The target is a bacterial conjugal transfer protein, which may be shown here as only one domain of the full protein: MYGSTVVRGTTWILCPTCEGRTRVKVRDDAELKRVPLFCPKCKKETVIDLKQGNITIIKEPDAKTKS

The binder is a nanobody, and its starting sequence is: QVQLQESGGGLVQAGGSLRLSCAASGNISSFRAMGWYRQAPGKERELVASIYRRGPTDYADSVKGRFTISRDNAKNTVYLQMNSLKPEDTAVYYCAAARSSGYGIPENEAEFYDYWGQGTQVTVSS

Predicted structure:
């Protein structure tokens, strides 16, 4: 019996900020670590992890530049 | 369950316009996305336009500049304004809605949508 672990299909990642479709397409079982995700709808870049279908936003605090 | 009902289809000459409506039985502001798909005879169903909960829209390349998706949350209705219609736009048009909590839209985008209308025929004659 041949293995059945061949990943089929891909998924366009949704922007975690505006929920619009980005231009980043990944295989359904892909993992991403600290990948910059640009959203063409809201023009924001968000660094993300993707693991087991869950997106985590990696955001550095901006503690040095208060007005 | 959510019910979606399309209306506004019909016969129109090439170059003409139609506006499709999709009335929802539920509160459309709770959906992540709503959209329009179409299926011509002998063809696979294809995305026409999507509108996401926070406002962004997407269009198939073949309709950009001619079609506009919009919504009215107070009326629980999504619209598709179709201008400069071509015979190639002839199809059954389906309204769809997504409540899914996933991180993305599958390449088979129909899998993203949980609810579908029954379709309205649009026929564009030359």
């Amino acid at each position: 019996m041949y293995g059945s672990t061949v990943v089929r299909g891909t998924t366009w990642i949704l922007c975690p900020t505006c929920e619009g479709r980005t231009r980043v397409k990944v295989r359904d079982d892909a993992e991403l670590k600290r990948v910059p995700l640009f959203c063409p709808k809201c023009k924001k870049e968000t660094v993300i992890d993707l693991k087991q279908g869950n997106i985590t936003i990696i955001k550095e605090p901006d503690a040095k530049t208060k007005s | 369950q959510v019910q979606l009902q399309e209306s506004g289809g019909g016969l129109v000459q090439a170059g003409g316009s139609l506006r499709l409506s999709c009335a929802a039985s539920g509160n459309i502001s709770s959906f992540r996305a709503m959209g329009w798909y179409r299926q011509a005879p002998g063809k696979e169903r294809e995305l026409v336009a999507s509108i996401y909960r926070r406002g962004p829209t997407d269009y198939a390349d073949s309709v950009k500049g001619r079609f506009t998706i919009s919504r009215d949350n107070a009326k629980n209705t999504v619209y598709l304004q179709m201008n400069s219609l071509k015979p190639e736009d002839t199809a059954v048009y389906y309204c769809a809605a997504a409540r899914s909590s996933g991180y993305g839209i599958p390449e088979n985008e129909a899998e993203f949508y949980d609810y579908w209308g029954q379709g309205t025929q649009v026929t564009v004659s030359s």

All structures and binding outcomes described here are computed, not measured. Residues are numbered sequentially along each chain as shown.

The starting design sits across a strand and neighbouring loops of the target, using mainly its second and third binding loops, CDR2 and CDR3. In CDR2, binder Arg53 pairs its charge with target Glu19, while binder Asp58 does the same with target Arg21 and Lys41. Around them, Tyr52, Arg54 and Pro56 of the binder rest against target residues Cys18 to Gly20, and Pro56 also reaches Lys41.

CDR3 lies alongside the target strand. The backbones of binder Tyr103, Ile105 and Glu107 hydrogen-bond with those of target Leu14, Trp12 and Thr10. The Tyr103 side chain enters an apolar patch formed by target Thr11, Ile13, Leu50, Gly53 and Ile55. Nearby, binder Glu109 forms a salt bridge with target Arg21, and binder Phe112 touches target Leu14.

Each variant below is compared with the best design so far.

## Variant 1: D58G + Y103L

One substitution falls in CDR2 and the other in CDR3. The pair is far inferior by the score, so the starting design stays in place. Asp58 had bridged target Arg21 and Lys41, and Tyr103 had filled the apolar patch. The variant has no reliably modelled interface, so its new contacts cannot be read. Glycine has no charge to offer the two basic residues, which may contribute, but the two substitutions are not separated.

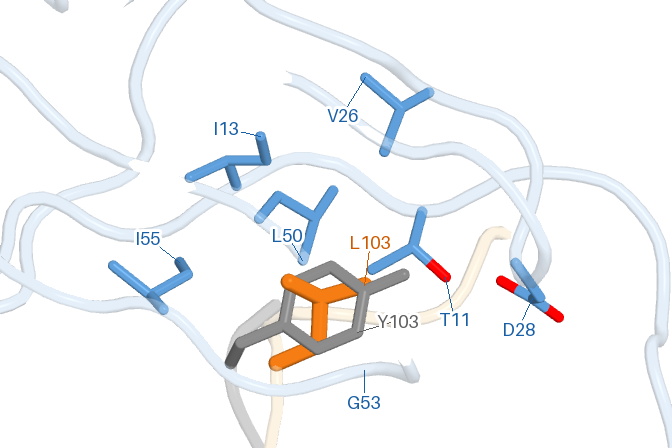
Y103L near target Thr11, Ile13, Leu50 and Ile55, with the old side chain in gray, the new one in orange and the target's residues in blue. These views use one predicted model apiece and draw its polar contacts as dashes; the text follows the consensus of the predictions, so the two can differ.

## Variant 2: Y52F

This single CDR2 substitution removes only a hydroxyl group. It is predicted to bind more tightly than the starting design, and becomes the best design so far. Tyr52 had rested on target Glu19 and Gly20; Phe52 keeps Glu19 and gains Leu14. A likely reason is that the less polar ring is better suited to the apolar leucine.

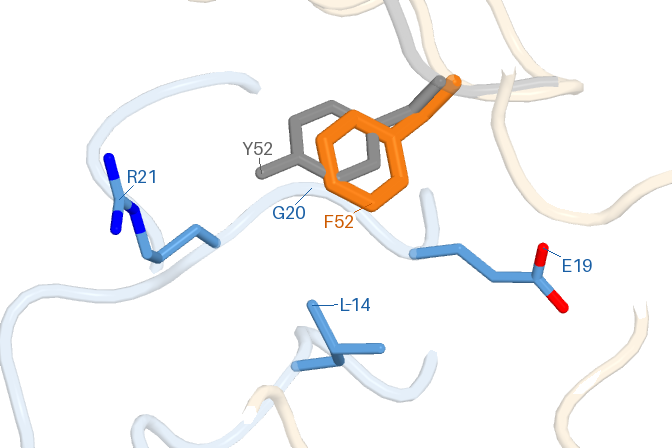
Y52F beside target Leu14, Glu19, Gly20 and Arg21.

## Variant 3: E109L

Here an acidic CDR3 residue becomes an apolar one. The variant is predicted to destabilize the complex, and Y52F alone is carried forward. Glu109 had formed a salt bridge with target Arg21, whereas Leu109 finds no lasting partner. Binder Phe112 also loses its contact with target Leu14, although binder Arg54 gains one with Glu19. Because nothing else was changed, the result can be assigned to this substitution, probably through the lost charge pairing.

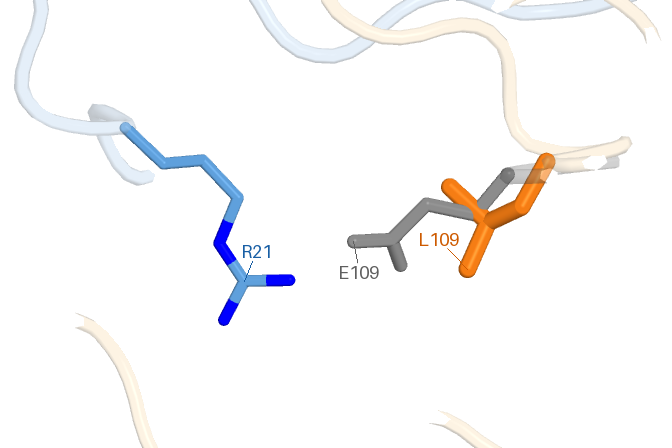
E109L near target Arg21.

## Variant 4: R54K + G102T + G104L

One substitution lies in CDR2 and two in CDR3. The predicted effect is positive, and all three are carried forward. Lys54 keeps the hydrogen bond to the backbone of target Thr17 and the contact with Cys18, and adds Glu19. Thr102 gains a hydrogen bond to the backbone of target Gly53.

The largest rearrangement is at position 104. Glycine had made only slight contact, but Leu104 settles against target Thr11, Ile13, Asp28, Leu50 and Gly53. Tyr103 gives up Thr11, Ile13 and Leu50 and moves to Leu14 and Pro16, with a new backbone hydrogen bond to Gly53. Leucine's apolar bulk plausibly suits the patch, though the gain belongs to the three substitutions together.

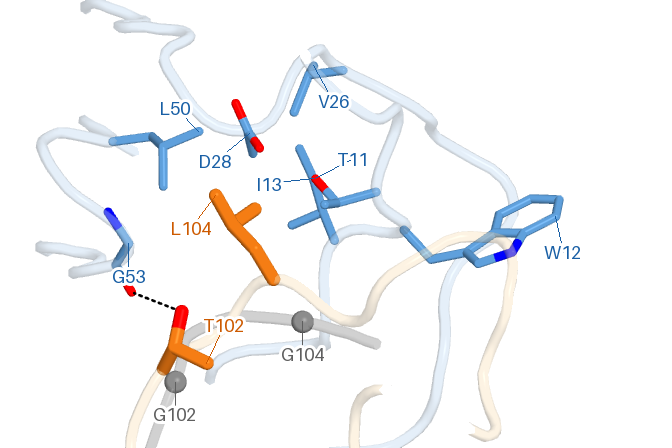
G104L and G102T near target Thr11, Ile13, Leu50 and Gly53.

## Variant 5: D58E + T102H + P106Y

The first substitution keeps an acid in CDR2; the other two place larger rings in CDR3. Predicted binding is much weaker, and the best design so far is unchanged. Asp58 had bridged target Arg21 and Lys41, Thr102 had bonded to the backbone of Gly53, and Pro106 had only grazed Thr10, Thr11 and Trp12. The model offers no dependable placement for the new side chains. Added bulk in CDR3 may be hard to accommodate, but the contacts cannot show which substitution matters.

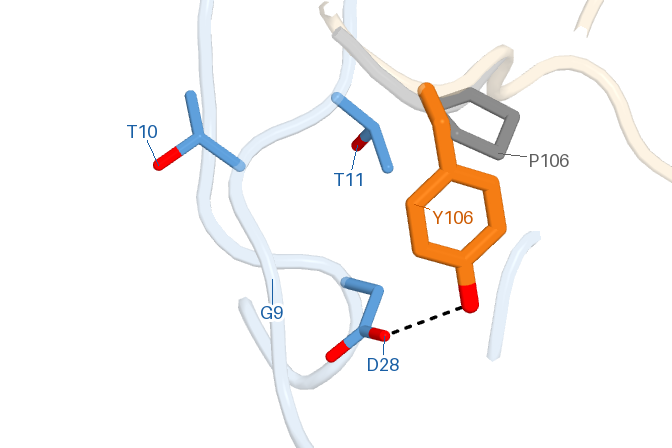
P106Y near target Thr10, Thr11 and Asp28.

## Variant 6: R32P + R53L + Y103H

This variant changes one residue in each binding loop. It is predicted to destabilize the complex severely, and none of it is kept. Arg32 in CDR1 and Arg53 in CDR2 had both formed salt bridges with target Glu19, while Tyr103 had packed against Leu14, Pro16, Asn54 and Ile55. Proline and leucine remove both positive charges facing Glu19, a plausible cause of the loss. The part played by histidine remains unknown, as the interface is not confidently modelled.

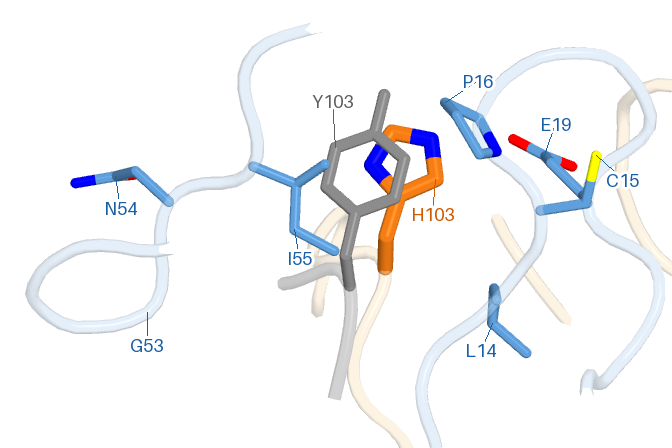
Y103H near target Leu14, Pro16, Asn54 and Ile55.

## Variant 7: R53Y + P56S

Both substitutions are in CDR2. The pair is inferior by the score, and the best design so far stands. This time the interface can still be read. Tyr53 keeps a hydrogen bond from its backbone to target Glu19 but loses the salt bridge that Arg53 had made. Ser56 gains a hydrogen bond to Lys41 in exchange for Pro56's packing against Cys18 and Gly20. The new polar contact evidently does not compensate, perhaps because a charge pair has gone.

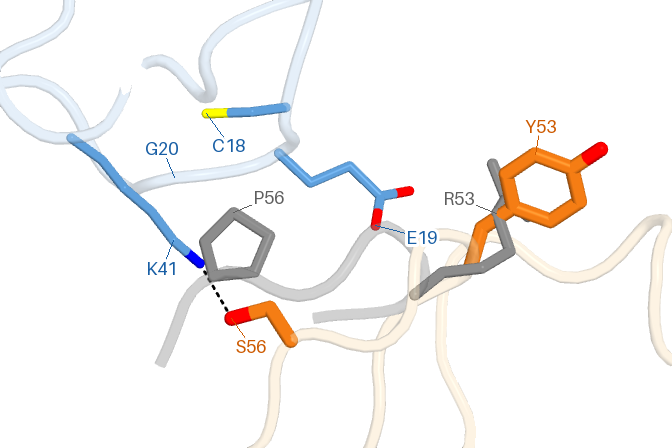
P56S and R53Y near target Cys18, Glu19, Gly20 and Lys41.

## Variant 8: F52I + P56N

Two CDR2 residues change again, an aromatic ring to a branched aliphatic chain and a proline to a polar amide. The predicted effect is strongly negative, so both original residues remain. Phe52 had covered target Leu14 and Glu19, and Pro56 had lain against Cys18 and Gly20. No trustworthy arrangement replaces these contacts. Isoleucine is apolar but lacks a flat ring, which may matter here; the asparagine could equally be responsible.

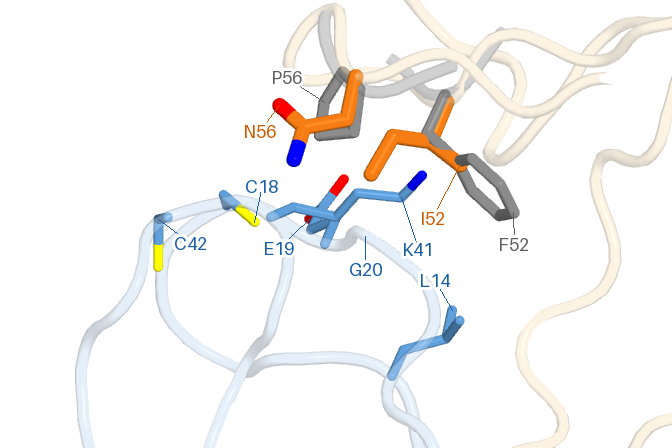
F52I and P56N, laid onto the earlier design's pose, near target Leu14, Glu19, Gly20 and Lys41.

## Variant 9: R32Y + D58Q

Here a charged residue is replaced in each of CDR1 and CDR2. The variant is predicted to bind far more weakly, and it is set aside. Arg32 had paired with target Glu19, and Asp58 with Arg21 and Lys41. Tyrosine and glutamine are both uncharged, so neither can restore a salt bridge. That is a reasonable explanation for the loss, although the modelled interface is too uncertain to confirm it.

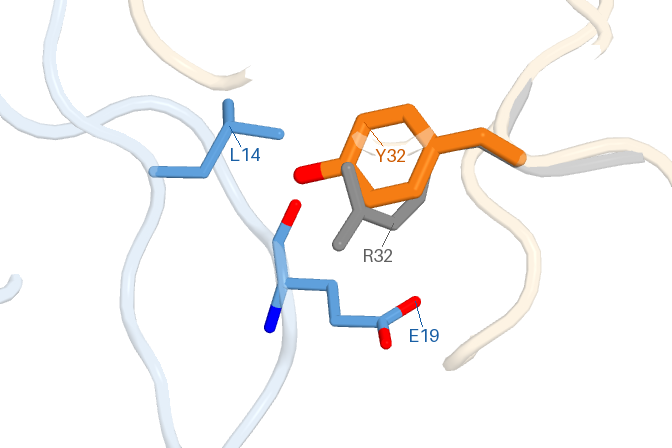
R32Y, laid onto the earlier design's pose, near target Leu14 and Glu19.

## Variant 10: R32K + D58E

The same two positions change, now with each charge preserved. This variant is superior by the score, and both substitutions join the best design so far. Lys32 retains both the packing and the salt bridge with target Glu19. Glu58 keeps its salt bridge with Arg21 but gives up Lys41, while Tyr103 picks up a contact with Cys15. These small shifts do not clearly explain the gain. They do show that either basic residue at 32, and either acid at 58, can maintain a salt bridge.

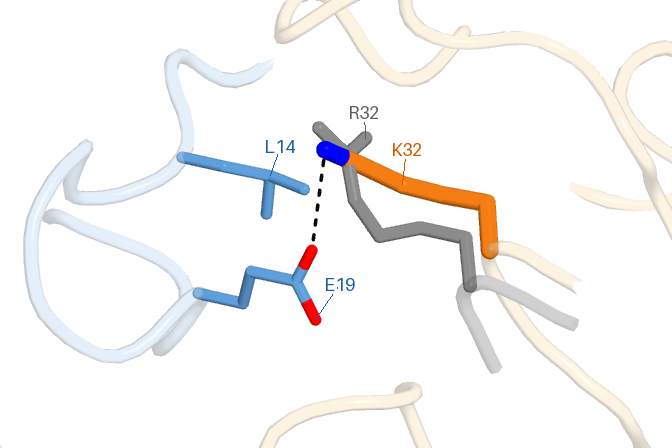
R32K near target Leu14 and Glu19.

## Variant 11: F52L + L104M + I105P

One CDR2 and two CDR3 residues change. Predicted binding drops sharply, and the three original residues stay. Phe52 had covered target Leu14 and Glu19, Leu104 had filled the apolar patch, and Ile105 had paired its backbone with Trp12 while packing on Leu14. Proline is a poor fit for backbone pairing, so I105P is a plausible contributor, but the uncertain model cannot separate it from the other two.

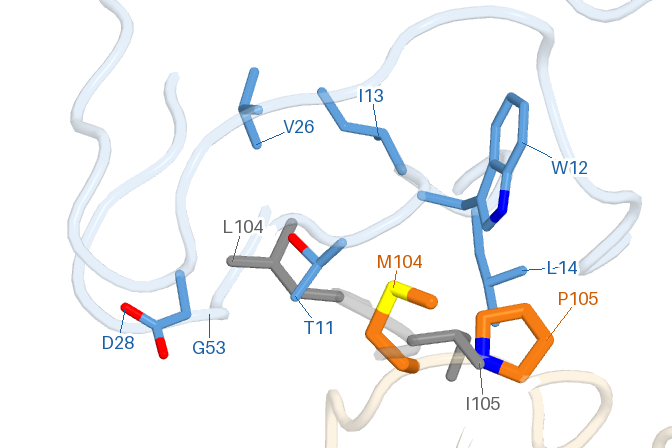
L104M and I105P, laid onto the earlier design's pose, near target Thr11, Trp12, Ile13 and Leu14.

## Variant 12: F52Y + Y103M

The first substitution restores the starting residue at 52; the second replaces the CDR3 tyrosine with a flexible apolar chain. The pair is predicted to bind more weakly, and Phe52 and Tyr103 are retained. Tyr52 moves to target Gly20 and Arg21, leaving Leu14 and Glu19. Met103 keeps its backbone bonds to Leu14 and Gly53 but loses Cys15 and Pro16.

Elsewhere, binder Arg53 and Lys54 lose hydrogen bonds around Glu19 and Pro16, while Glu58 regains Lys41. The overall loss of contacts fits the weaker prediction.

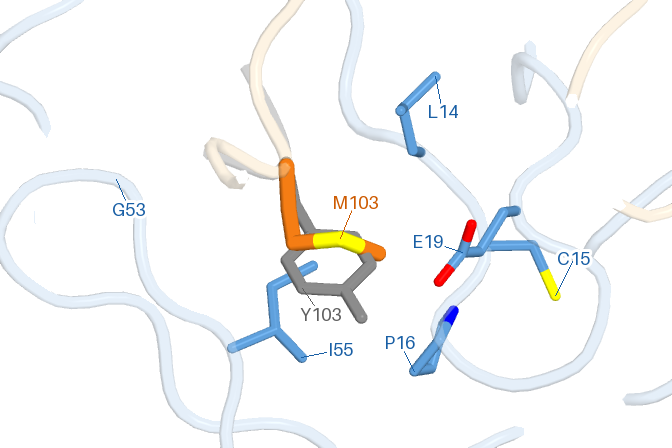
Y103M near target Leu14, Cys15, Pro16 and Ile55.

## Variant 13: Y103R + L104F + E107Y

All three substitutions are in CDR3. The variant is far inferior by the score, and nothing is carried forward. Tyr103 had packed from target Leu14 to Pro16, Leu104 had occupied the apolar patch, and Glu107 had bonded to Thr10 and formed a salt bridge with Lys25. Tyrosine cannot supply the negative charge lost at 107, one possible reason among three, since no dependable interface remains to examine.

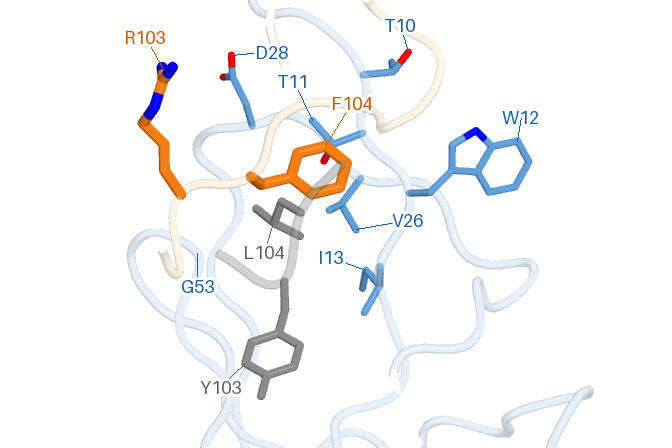
Y103R and L104F, laid onto the earlier design's pose, near target Thr11, Trp12, Ile13 and Asp28.

## Variant 14: T102N + I105S

These two CDR3 substitutions exchange one polar residue for another and an apolar residue for a small polar one. The complex is predicted to be strongly destabilized, and the best design so far holds. Thr102 had bonded to the backbone of target Gly53, while Ile105 had packed on Leu14 beside its backbone link to Trp12. Serine offers much less apolar surface to Leu14, which may contribute. The new contacts are not reliably resolved.

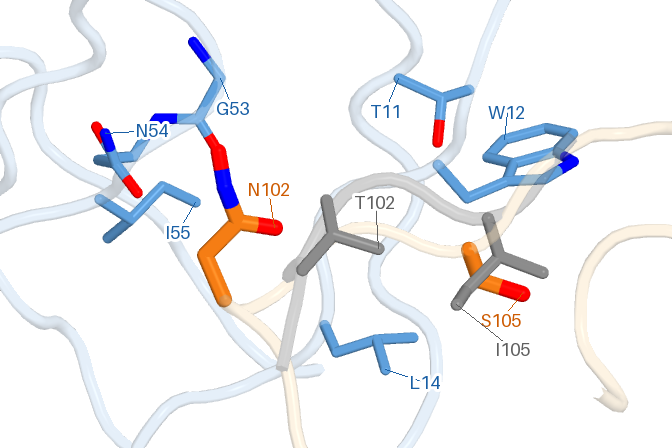
I105S and T102N near target Trp12, Leu14 and Gly53.

## Variant 15: E58Q + L104F

One substitution removes the CDR2 acid, and the other enlarges the apolar CDR3 residue. The predicted effect is strongly negative, and neither is kept. Glu58 had formed a salt bridge with target Arg21, which neutral glutamine cannot do. Leu104 had packed among Thr11, Ile13, Asp28, Leu50 and Gly53, where a bulkier ring may not fit. With no confident interface, the two effects remain entangled.

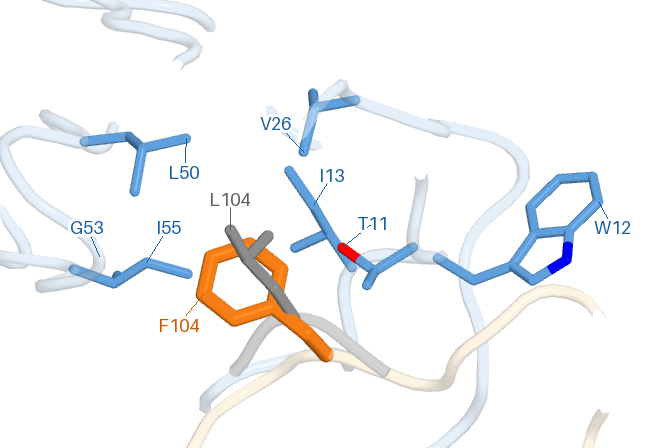
L104F near target Thr11, Ile13, Leu50 and Gly53.

## Variant 16: F52Y + K54H + Y103R

Two CDR2 residues and one CDR3 residue change. Predicted binding is much weaker, and the best design so far is left as it was. Phe52 had covered target Leu14 and Glu19, Lys54 had bonded to the backbones of Pro16 and Thr17, and Tyr103 had packed along Leu14, Cys15, Pro16 and Ile55. Arginine brings a charge to this largely apolar stretch, a plausible handicap, but the unreliable placement leaves all three substitutions under suspicion.

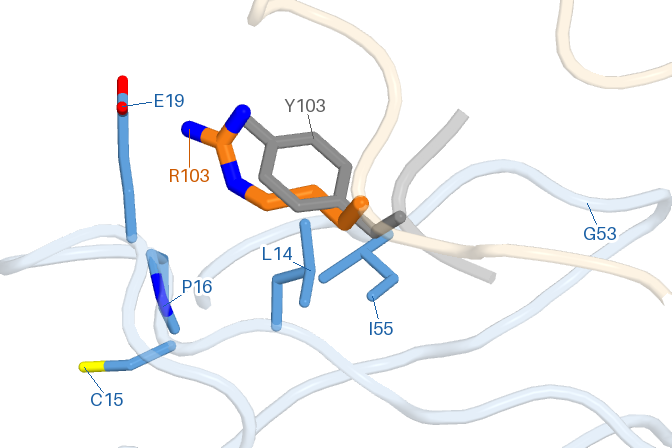
Y103R near target Leu14, Cys15, Pro16 and Ile55.

## The best design overall

The best design overall is the one reached with R32K + D58E. It is far superior to the starting design by the score, with moderate confidence in its modelled interface, and combines R32K, Y52F, R54K, D58E, G102T and G104L: QVQLQESGGGLVQAGGSLRLSCAASGNISSFKAMGWYRQAPGKERELVASIFRKGPTEYADSVKGRFTISRDNAKNTVYLQMNSLKPEDTAVYYCAAARSSTYLIPENEAEFYDYWGQGTQVTVSS

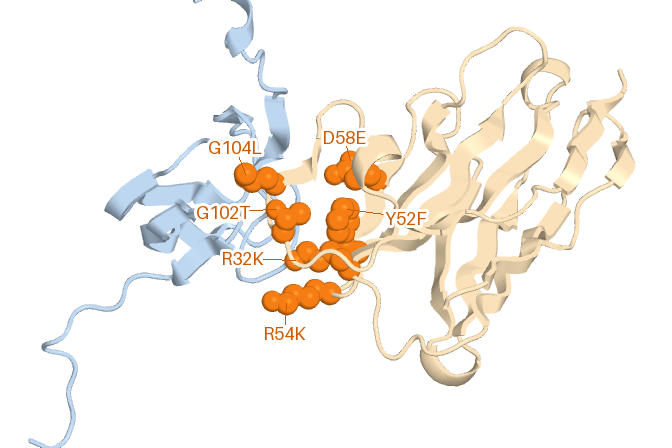
The whole final complex, with the target in pale blue, the binder in pale orange and the side chains that differ from the start as orange spheres.

## What this target wants from a binder

The predictions favor a binder that matches the target's charges on one side and fills its apolar patch on the other. Target Glu19 calls for basic side chains: arginine or lysine at binder position 32, and arginine at 53. Target Arg21 calls for an acid at 58, where aspartate and glutamate both serve; every variant with a neutral residue there scores far worse, though always alongside another change. E109L, tested alone, also argues for keeping the acid at 109.

Position 52 favors phenylalanine. Its advantage over tyrosine is isolated, while the failures of leucine and isoleucine come in combinations. At 104, leucine fills the patch around target Ile13 and Leu50; methionine and phenylalanine appear only in failing combinations. Tyrosine at 103 has no successful replacement among leucine, histidine, methionine and arginine, but none was tried alone.

Ile105 and Glu107 support the backbone pairing along the target strand and are best left in place, as are Thr102, which reaches Gly53, and Pro56, which packs near Cys18. Lysine at 54 is compatible with the best result. The main things to avoid are losing charges opposite Glu19 or Arg21, and placing proline or a small polar residue at 105, with the caution that several of these lessons rest on substitutions made together.